Mutating an antibody Fv against a Wolbachia SWIM-domain protein

The target is a SWIM-type domain-containing protein from Wolbachia, possibly just one domain of it. Its sequence is: MRLYYKDITGLIKEPYRSRGRDYFDKRKVQIISVNESQAKSKVVGSNVYRVTLKHDGPLLSGTCSCPAFVYYGPCKHMAATGFALVALDRKEYRSSARPDEQTLFERFY

The binder is an antibody Fv, which starts as: VH: EVQLVQSGAEVKKPGSSVKVSCKASGGSGGISYYSWVRQAPGQGLEWMGGIVPSRGITNYAQKFQGRVTITADESTSTAYMELSSLRSEDTAVYYCARVNNPNGKITQSWGQGTLVTVSS VL: NFMLTQPHSVSESPGKTVTISCTRSSGEDIADQVYWYQQRPGSAPTTVIYRGTNRPSGVPDRFSGSIDSSSNSASLTISGLKTEDEADYYCQSLGDSIDTDVFGGGTKLTVL

Structure prediction before any mutation:
Amino acid sequence: MRLYYKDITGLIKEPYRSRGRDYFDKRKVQIISVNESQAKSKVVGSNVYRVTLKHDGPLLSGTCSCPAFVYYGPCKHMAATGFALVALDRKEYRSSARPDEQTLFERFY
Amino acid sequence: EVQLVQSGAEVKKPGSSVKVSCKASGGSGGISYYSWVRQAPGQGLEWMGGIVPSRGITNYAQKFQGRVTITADESTSTAYMELSSLRSEDTAVYYCARVNNPNGKITQSWGQGTLVTVSS
Amino acid sequence: NFMLTQPHSVSESPGKTVTISCTRSSGEDIADQVYWYQQRPGSAPTTVIYRGTNRPSGVPDRFSGSIDSSSNSASLTISGLKTEDEADYYCQSLGDSIDTDVFGGGTKLTVL
């Protein structure tokens, strides 16, 4: 699954997107799995929240286990995960030596 | 439409515990959040804590930290709130509320309330 | 943490319009993060507005919600007041960490 910034802006609106950027900048995101159609993460806040992002065709969608997702829809944890996936993809492009899969999924972004 | 049915009224002595249940009937997919809110006589709504049952994630109001335990059983669609070390100021109606977001269409329901009276 | 401030009470005549404010004391933008609950005497609360402006099915269209970002506040407006609208009204949002619920103190609406 490859994500671009525009996929994040299409799914998560302000102020949730900026709040999610702050979580990503503070390295709160652990990517658990990534395949062609979806990614799963843990996002560390007051609790550990689980995010699933799905990309089927042109649109990004997903869920989060946090109360904010249930009350309001796409949340800062989903945005943070999106930013982490973009960062993971950029790291892969810039390196001729890829980390093994376990190293990628143990890192916080 | 989801309906929430709570367990019946209880009379408790100071120092004891109470466990209130909240059963959801009628279902929809997606992630749910149960919130426990109490209301003392003549007072406003006071949040106690909540749970996301699919992940077991719980959060408690600071005032109740250490005295409240919130659990859920997904197989029976039931949430529970247990309050320990009861005292007279815990006399209140205890409500559960459930919000659910299966497809971006958010629904919320409130239980009928459970009166807990703490007296000697 | 923050507080949600509501007027203690409001009153208005049948057929008129009333607005109940809910002001977030500090922190992040209130945005659309507001639910409104109606509680008639002796009854459980019911939801009349979710996500700032949305009405649940079965709630009359004379109930409306609005957001004012400049004052970091939400409002519940009830037009064409009826005596059955006499109730306590609460606003609610999630806390800054999003893992707590914050309730306003409630507003008693009297329809005279």

Binder residues carry the prefix H: or L: for the heavy or light chain, and unprefixed residues belong to the target. Numbering is sequential along each chain and follows no antibody scheme.

The site centres on a helical stretch of P67, A68, F69, V70, Y71 and Y72. Around it lie the segments S46 to R50 and T63 to C66, along with P15, Y16, R19 and K76. Nothing here is measured: all structures and outcomes are predictions.

We begin by pairing H:S35->W with H:I57->T. The serine in CDR-H1 grazes Y71, and the isoleucine in CDR-H2 rests against N47 and Y49. I'd call the pair a heavy loser for predicted binding, so the start remains the current lead. The tryptophan packs and hydrogen-bonds with Y71, while the threonine only brushes Y49 and S65. The large ring may crowd its surroundings, or the lost packing may matter, but this step cannot separate the two.

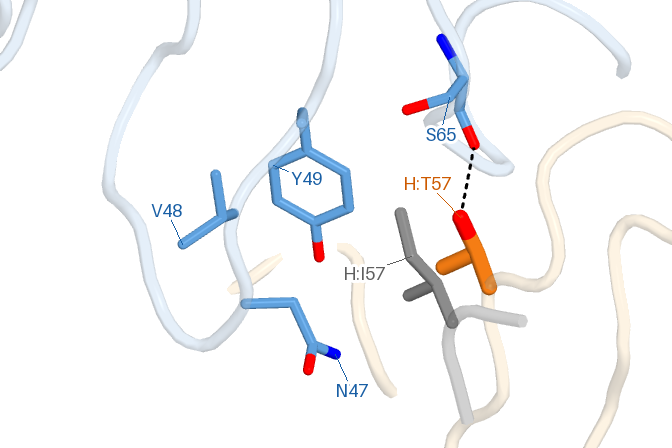
H:I57->T beside N47, Y49 and S65, with the old side chain gray, the new one orange and target residues blue. Each close-up shows one of several predicted models, with close polar atoms joined by dashes; the text follows the consensus of the predictions, so the two can differ.

Next, H:I57->K alone replaces the isoleucine lying against N47 and Y49. This variant is predicted to bind about as well as the current lead and is not kept. Lysine retains N47 and loses Y49, so its long aliphatic stem may partly stand in for isoleucine.

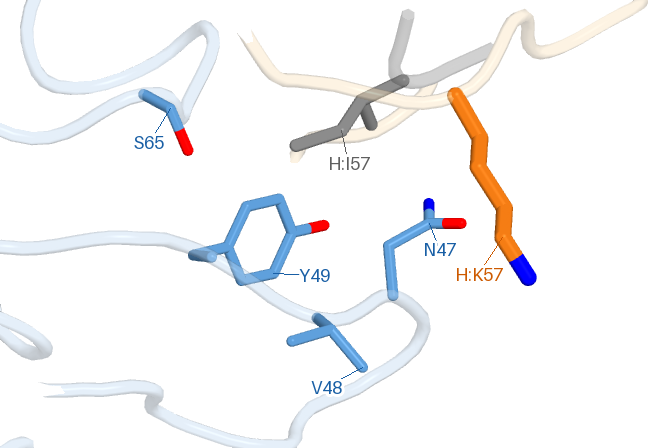
H:I57->K with N47, V48, Y49 and S65.

H:I57->Q offers an uncharged amide in place of the same contacts with N47 and Y49. In the model it neither helps nor hurts binding, and isoleucine stays. Glutamine hydrogen-bonds to the V48 backbone, which plausibly offsets the packing it gives up.

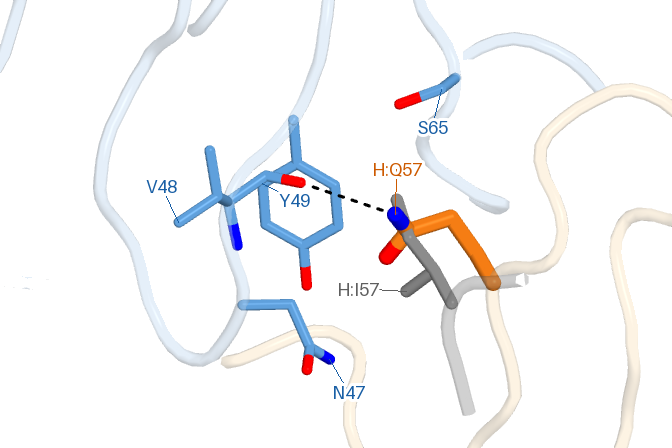
H:I57->Q with N47, V48, Y49 and S65.

In CDR-L3, L:I98->W enlarges a residue that sits against C66 and A68. The mutation is expected to leave the Fv binding less tightly, and it is dropped. Tryptophan lies on Y49 instead, L:D99 loses its hydrogen bond to S46, and L:Q92 and L:D101 stop packing against Y71. The ring probably cannot fit where isoleucine does and disturbs the loop.

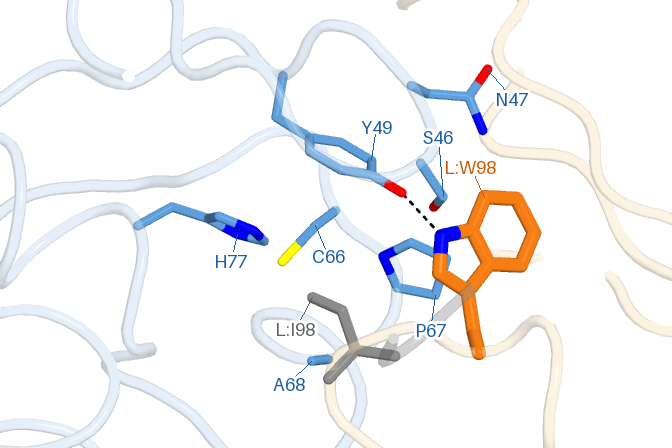
L:I98->W among target residues including S46, Y49, C66 and A68.

In the same loop, L:G95->D changes a glycine with no lasting target contact. This boosts predicted binding, and the variant becomes the current lead. The aspartate makes no lasting contact either, but L:D96 gains a salt bridge with K76 and L:D99 settles against P67. Glycine is unusually flexible, so replacing it may favor a loop shape that places its neighbours better.

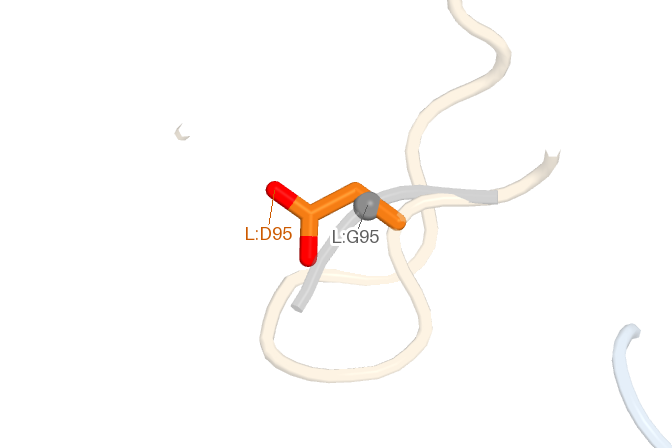
L:G95->D, with no target residue near enough to draw.

H:N100->H alters a CDR-H3 residue that only skims V70. The prediction classes it as affinity-neutral, and it is set aside. Histidine skims V70 too, suggesting that neither side chain contributes much.

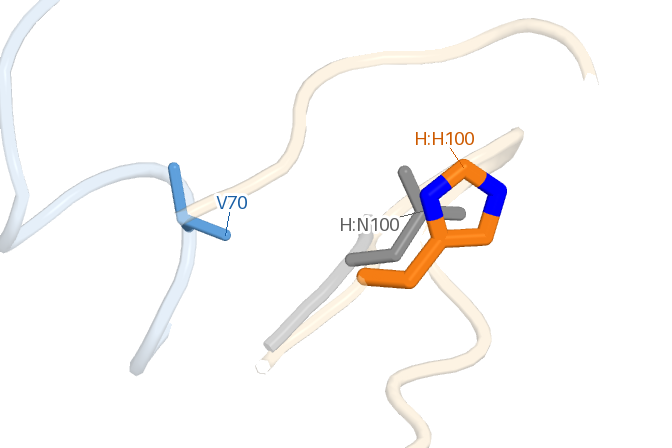
H:N100->H beside V70.

Back in CDR-H2, H:R55->F replaces an arginine that leans on R50 and S65, with its positive charge close to that of R50. I'd call this a winner for predicted binding, and it joins the current lead. Phenylalanine keeps both contacts, likely preserving the packing while removing the repulsion. Elsewhere, contacts form with T63 and S46, although H:V52 leaves P67.

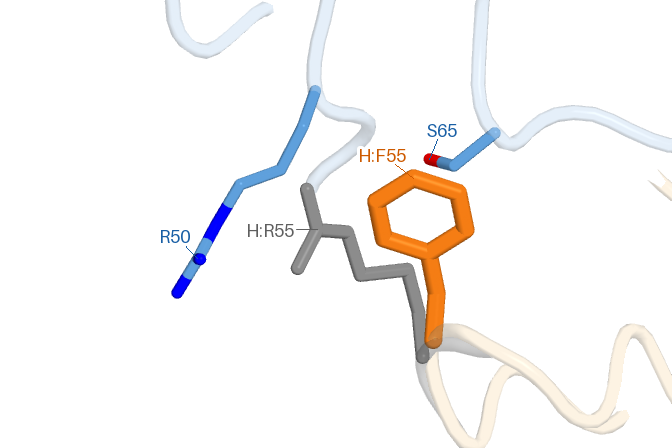
H:R55->F with R50 and S65.

The next step combines L:E28->D with L:P56->A. The glutamate in CDR-L1 forms a salt bridge with R19, while the proline in CDR-L2 has no stable target contact. The variant is modelled as about equal to the current lead in binding, and neither mutation is kept. The shorter aspartate hardly reaches R19, alanine stays out of contact, and L:R51 gains a hydrogen bond to the Y72 backbone. Either the bridge is worth little or its loss is compensated.

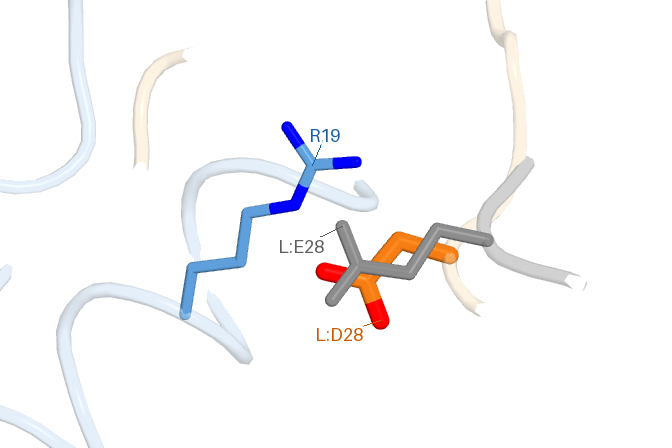
L:E28->D beside R19.

L:D96->I swaps out a CDR-L3 aspartate that forms salt bridges with R19 and K76 and hydrogen-bonds to K76 through its own backbone. Computed binding suffers, so the aspartate stays. Isoleucine merely rests against R19, and the bridge from L:D32 to K13 and two contacts with S46 also vanish. A negative charge seems well suited to the space between these two basic residues.

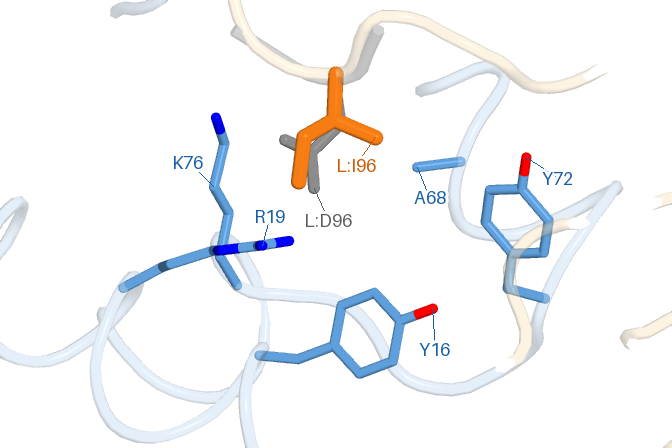
L:D96->I with Y16, R19, A68, Y72 and K76.

H:P102->S and L:D101->G come together. The CDR-H3 proline has no persistent target contact, whereas the CDR-L3 aspartate packs and hydrogen-bonds with Y71. The pair is expected to tighten binding, and both enter the current lead. Neither new residue holds a target contact. H:V52 regains P67 and L:D96 packs against K76, but other contacts with N47, A68 and Y71 disappear. The contacts do not readily explain the gain, and neither mutation can take the credit alone.

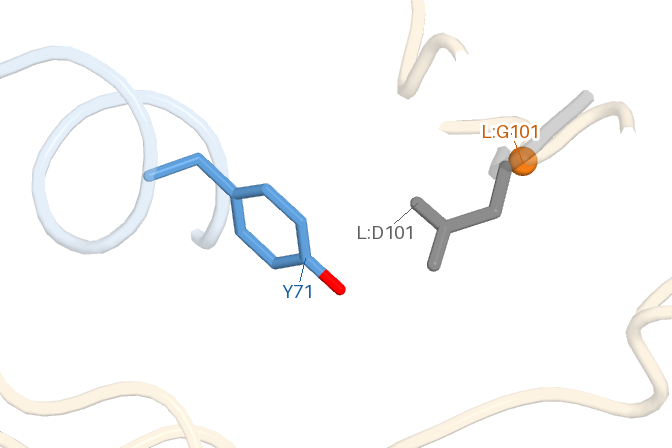
L:D101->G beside Y71.

In CDR-L1, L:E28->D is now paired with L:D29->S. Both old residues engage R19, the first by a salt bridge and the second by a backbone hydrogen bond. In this binder, the pair leaves predicted binding essentially unaltered and is not adopted. The bridge goes, but serine keeps the hydrogen bond, presumably because a backbone interaction needs no particular side chain.

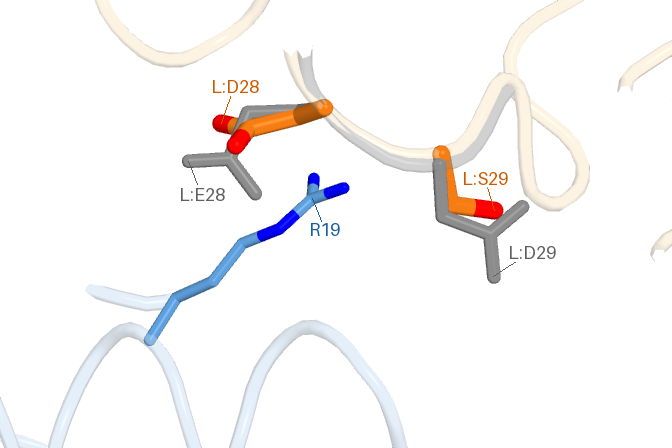
L:D29->S and L:E28->D beside R19.

H:N101->D changes a CDR-H3 asparagine that nestles against F69 and V70 and hydrogen-bonds to the F69 backbone. The prediction classes it as strongly affinity-reducing, and the current lead stands. Aspartate loses the bond and scarcely meets either residue. Packing against P67, Y72 and Y16 is lost elsewhere, though new hydrogen bonds appear. Asparagine can donate a hydrogen bond to a backbone carbonyl, whereas the similarly shaped aspartate cannot and is probably repelled.

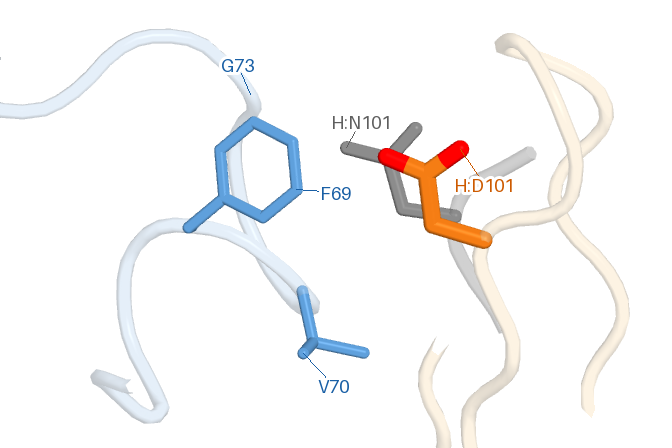
H:N101->D with F69, V70 and G73.

Taken alone, L:E28->D shortens the glutamate that bridges to R19. I'd call it neutral for predicted binding, and glutamate stays. Aspartate again only grazes R19, this time with no gain elsewhere. The bridge therefore appears to add little, perhaps because L:D96 also pairs with R19.

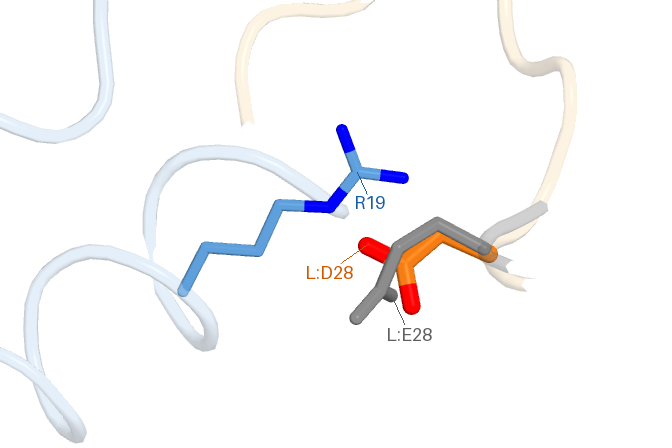
The single mutation L:E28->D beside R19.

L:L94->I moves the branch point of a CDR-L3 residue that lies against P67 and Y71 and makes a backbone hydrogen bond to Y72. The variant is predicted to be about as good a binder as the current lead and is not retained. Isoleucine keeps Y71 and the backbone bond but loses P67, while L:S97 gains a hydrogen bond to K76. These small changes may cancel.

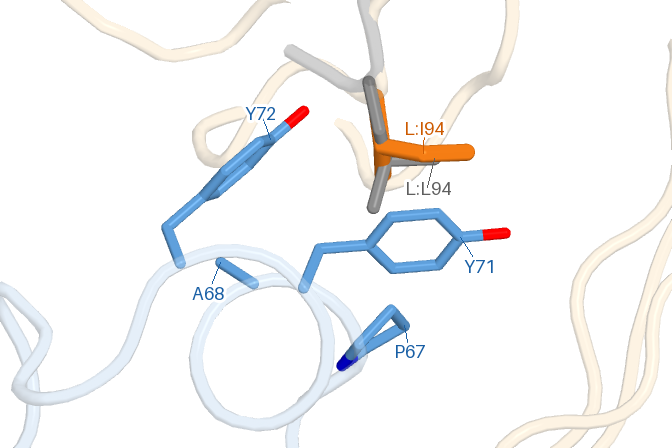
L:L94->I with P67, A68, Y71 and Y72.

H:T58->Y and H:V99->Y introduce two aromatic rings. The CDR-H2 threonine brushes N47, and the CDR-H3 valine sits on V70 and Y71. Together they neither help nor hurt modelled binding, so the current lead is unchanged. H:Y58 still only brushes N47, and H:Y99 keeps Y71 but loses V70. Added light-chain packing against P67, A68 and Y72 may make up the difference.

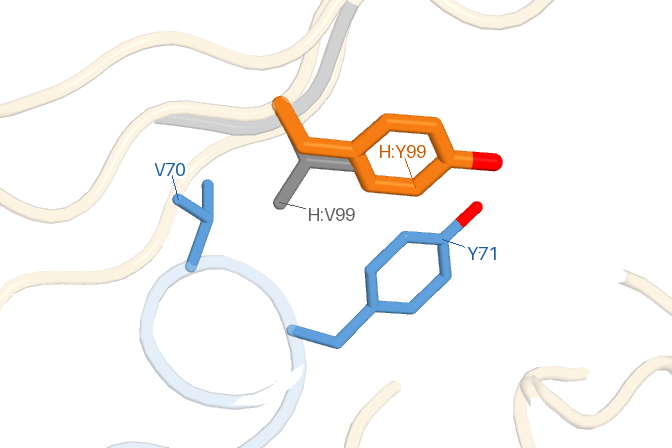
H:V99->Y with V70 and Y71.

The best design overall carries L:G95->D, H:R55->F, H:P102->S and L:D101->G. It is predicted to bind far better than the start, with a confidently modelled interface. Its sequence is: VH: EVQLVQSGAEVKKPGSSVKVSCKASGGSGGISYYSWVRQAPGQGLEWMGGIVPSFGITNYAQKFQGRVTITADESTSTAYMELSSLRSEDTAVYYCARVNNSNGKITQSWGQGTLVTVSS VL: NFMLTQPHSVSESPGKTVTISCTRSSGEDIADQVYWYQQRPGSAPTTVIYRGTNRPSGVPDRFSGSIDSSSNSASLTISGLKTEDEADYYCQSLDDSIDTGVFGGGTKLTVL

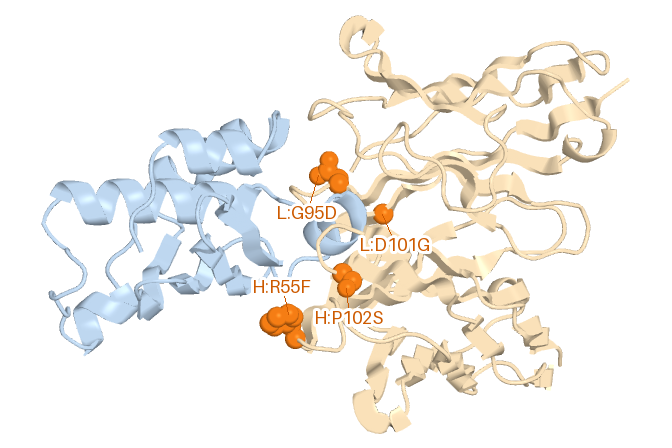
The whole final complex, with the target pale blue, the binder pale orange and side chains that differ from the start as orange spheres.

The predictions favor a binder that covers P67 and V70 to Y72 with hydrophobic and aromatic side chains, here H:I31, H:Y33, H:V52, H:V99, H:I106, L:Y35 and L:L94. Around that core they favor a hydrogen-bond donor at H:101 for the F69 backbone, an acid at L:96 for R19 and K76, and an uncharged ring at H:55 beside R50. They also prefer aspartate to glycine at L:95, and the combination of H:S102 and L:G101, although none of these holds a target contact.

There is latitude at H:57 for lysine or glutamine, and for modest swaps at L:28, L:29, L:94 and H:100. What the predictions advise against is positive charge beside R50, an acid facing the F69 backbone, a hydrophobic replacement at L:96, tryptophan's bulk at L:98, and H:W35 combined with H:T57.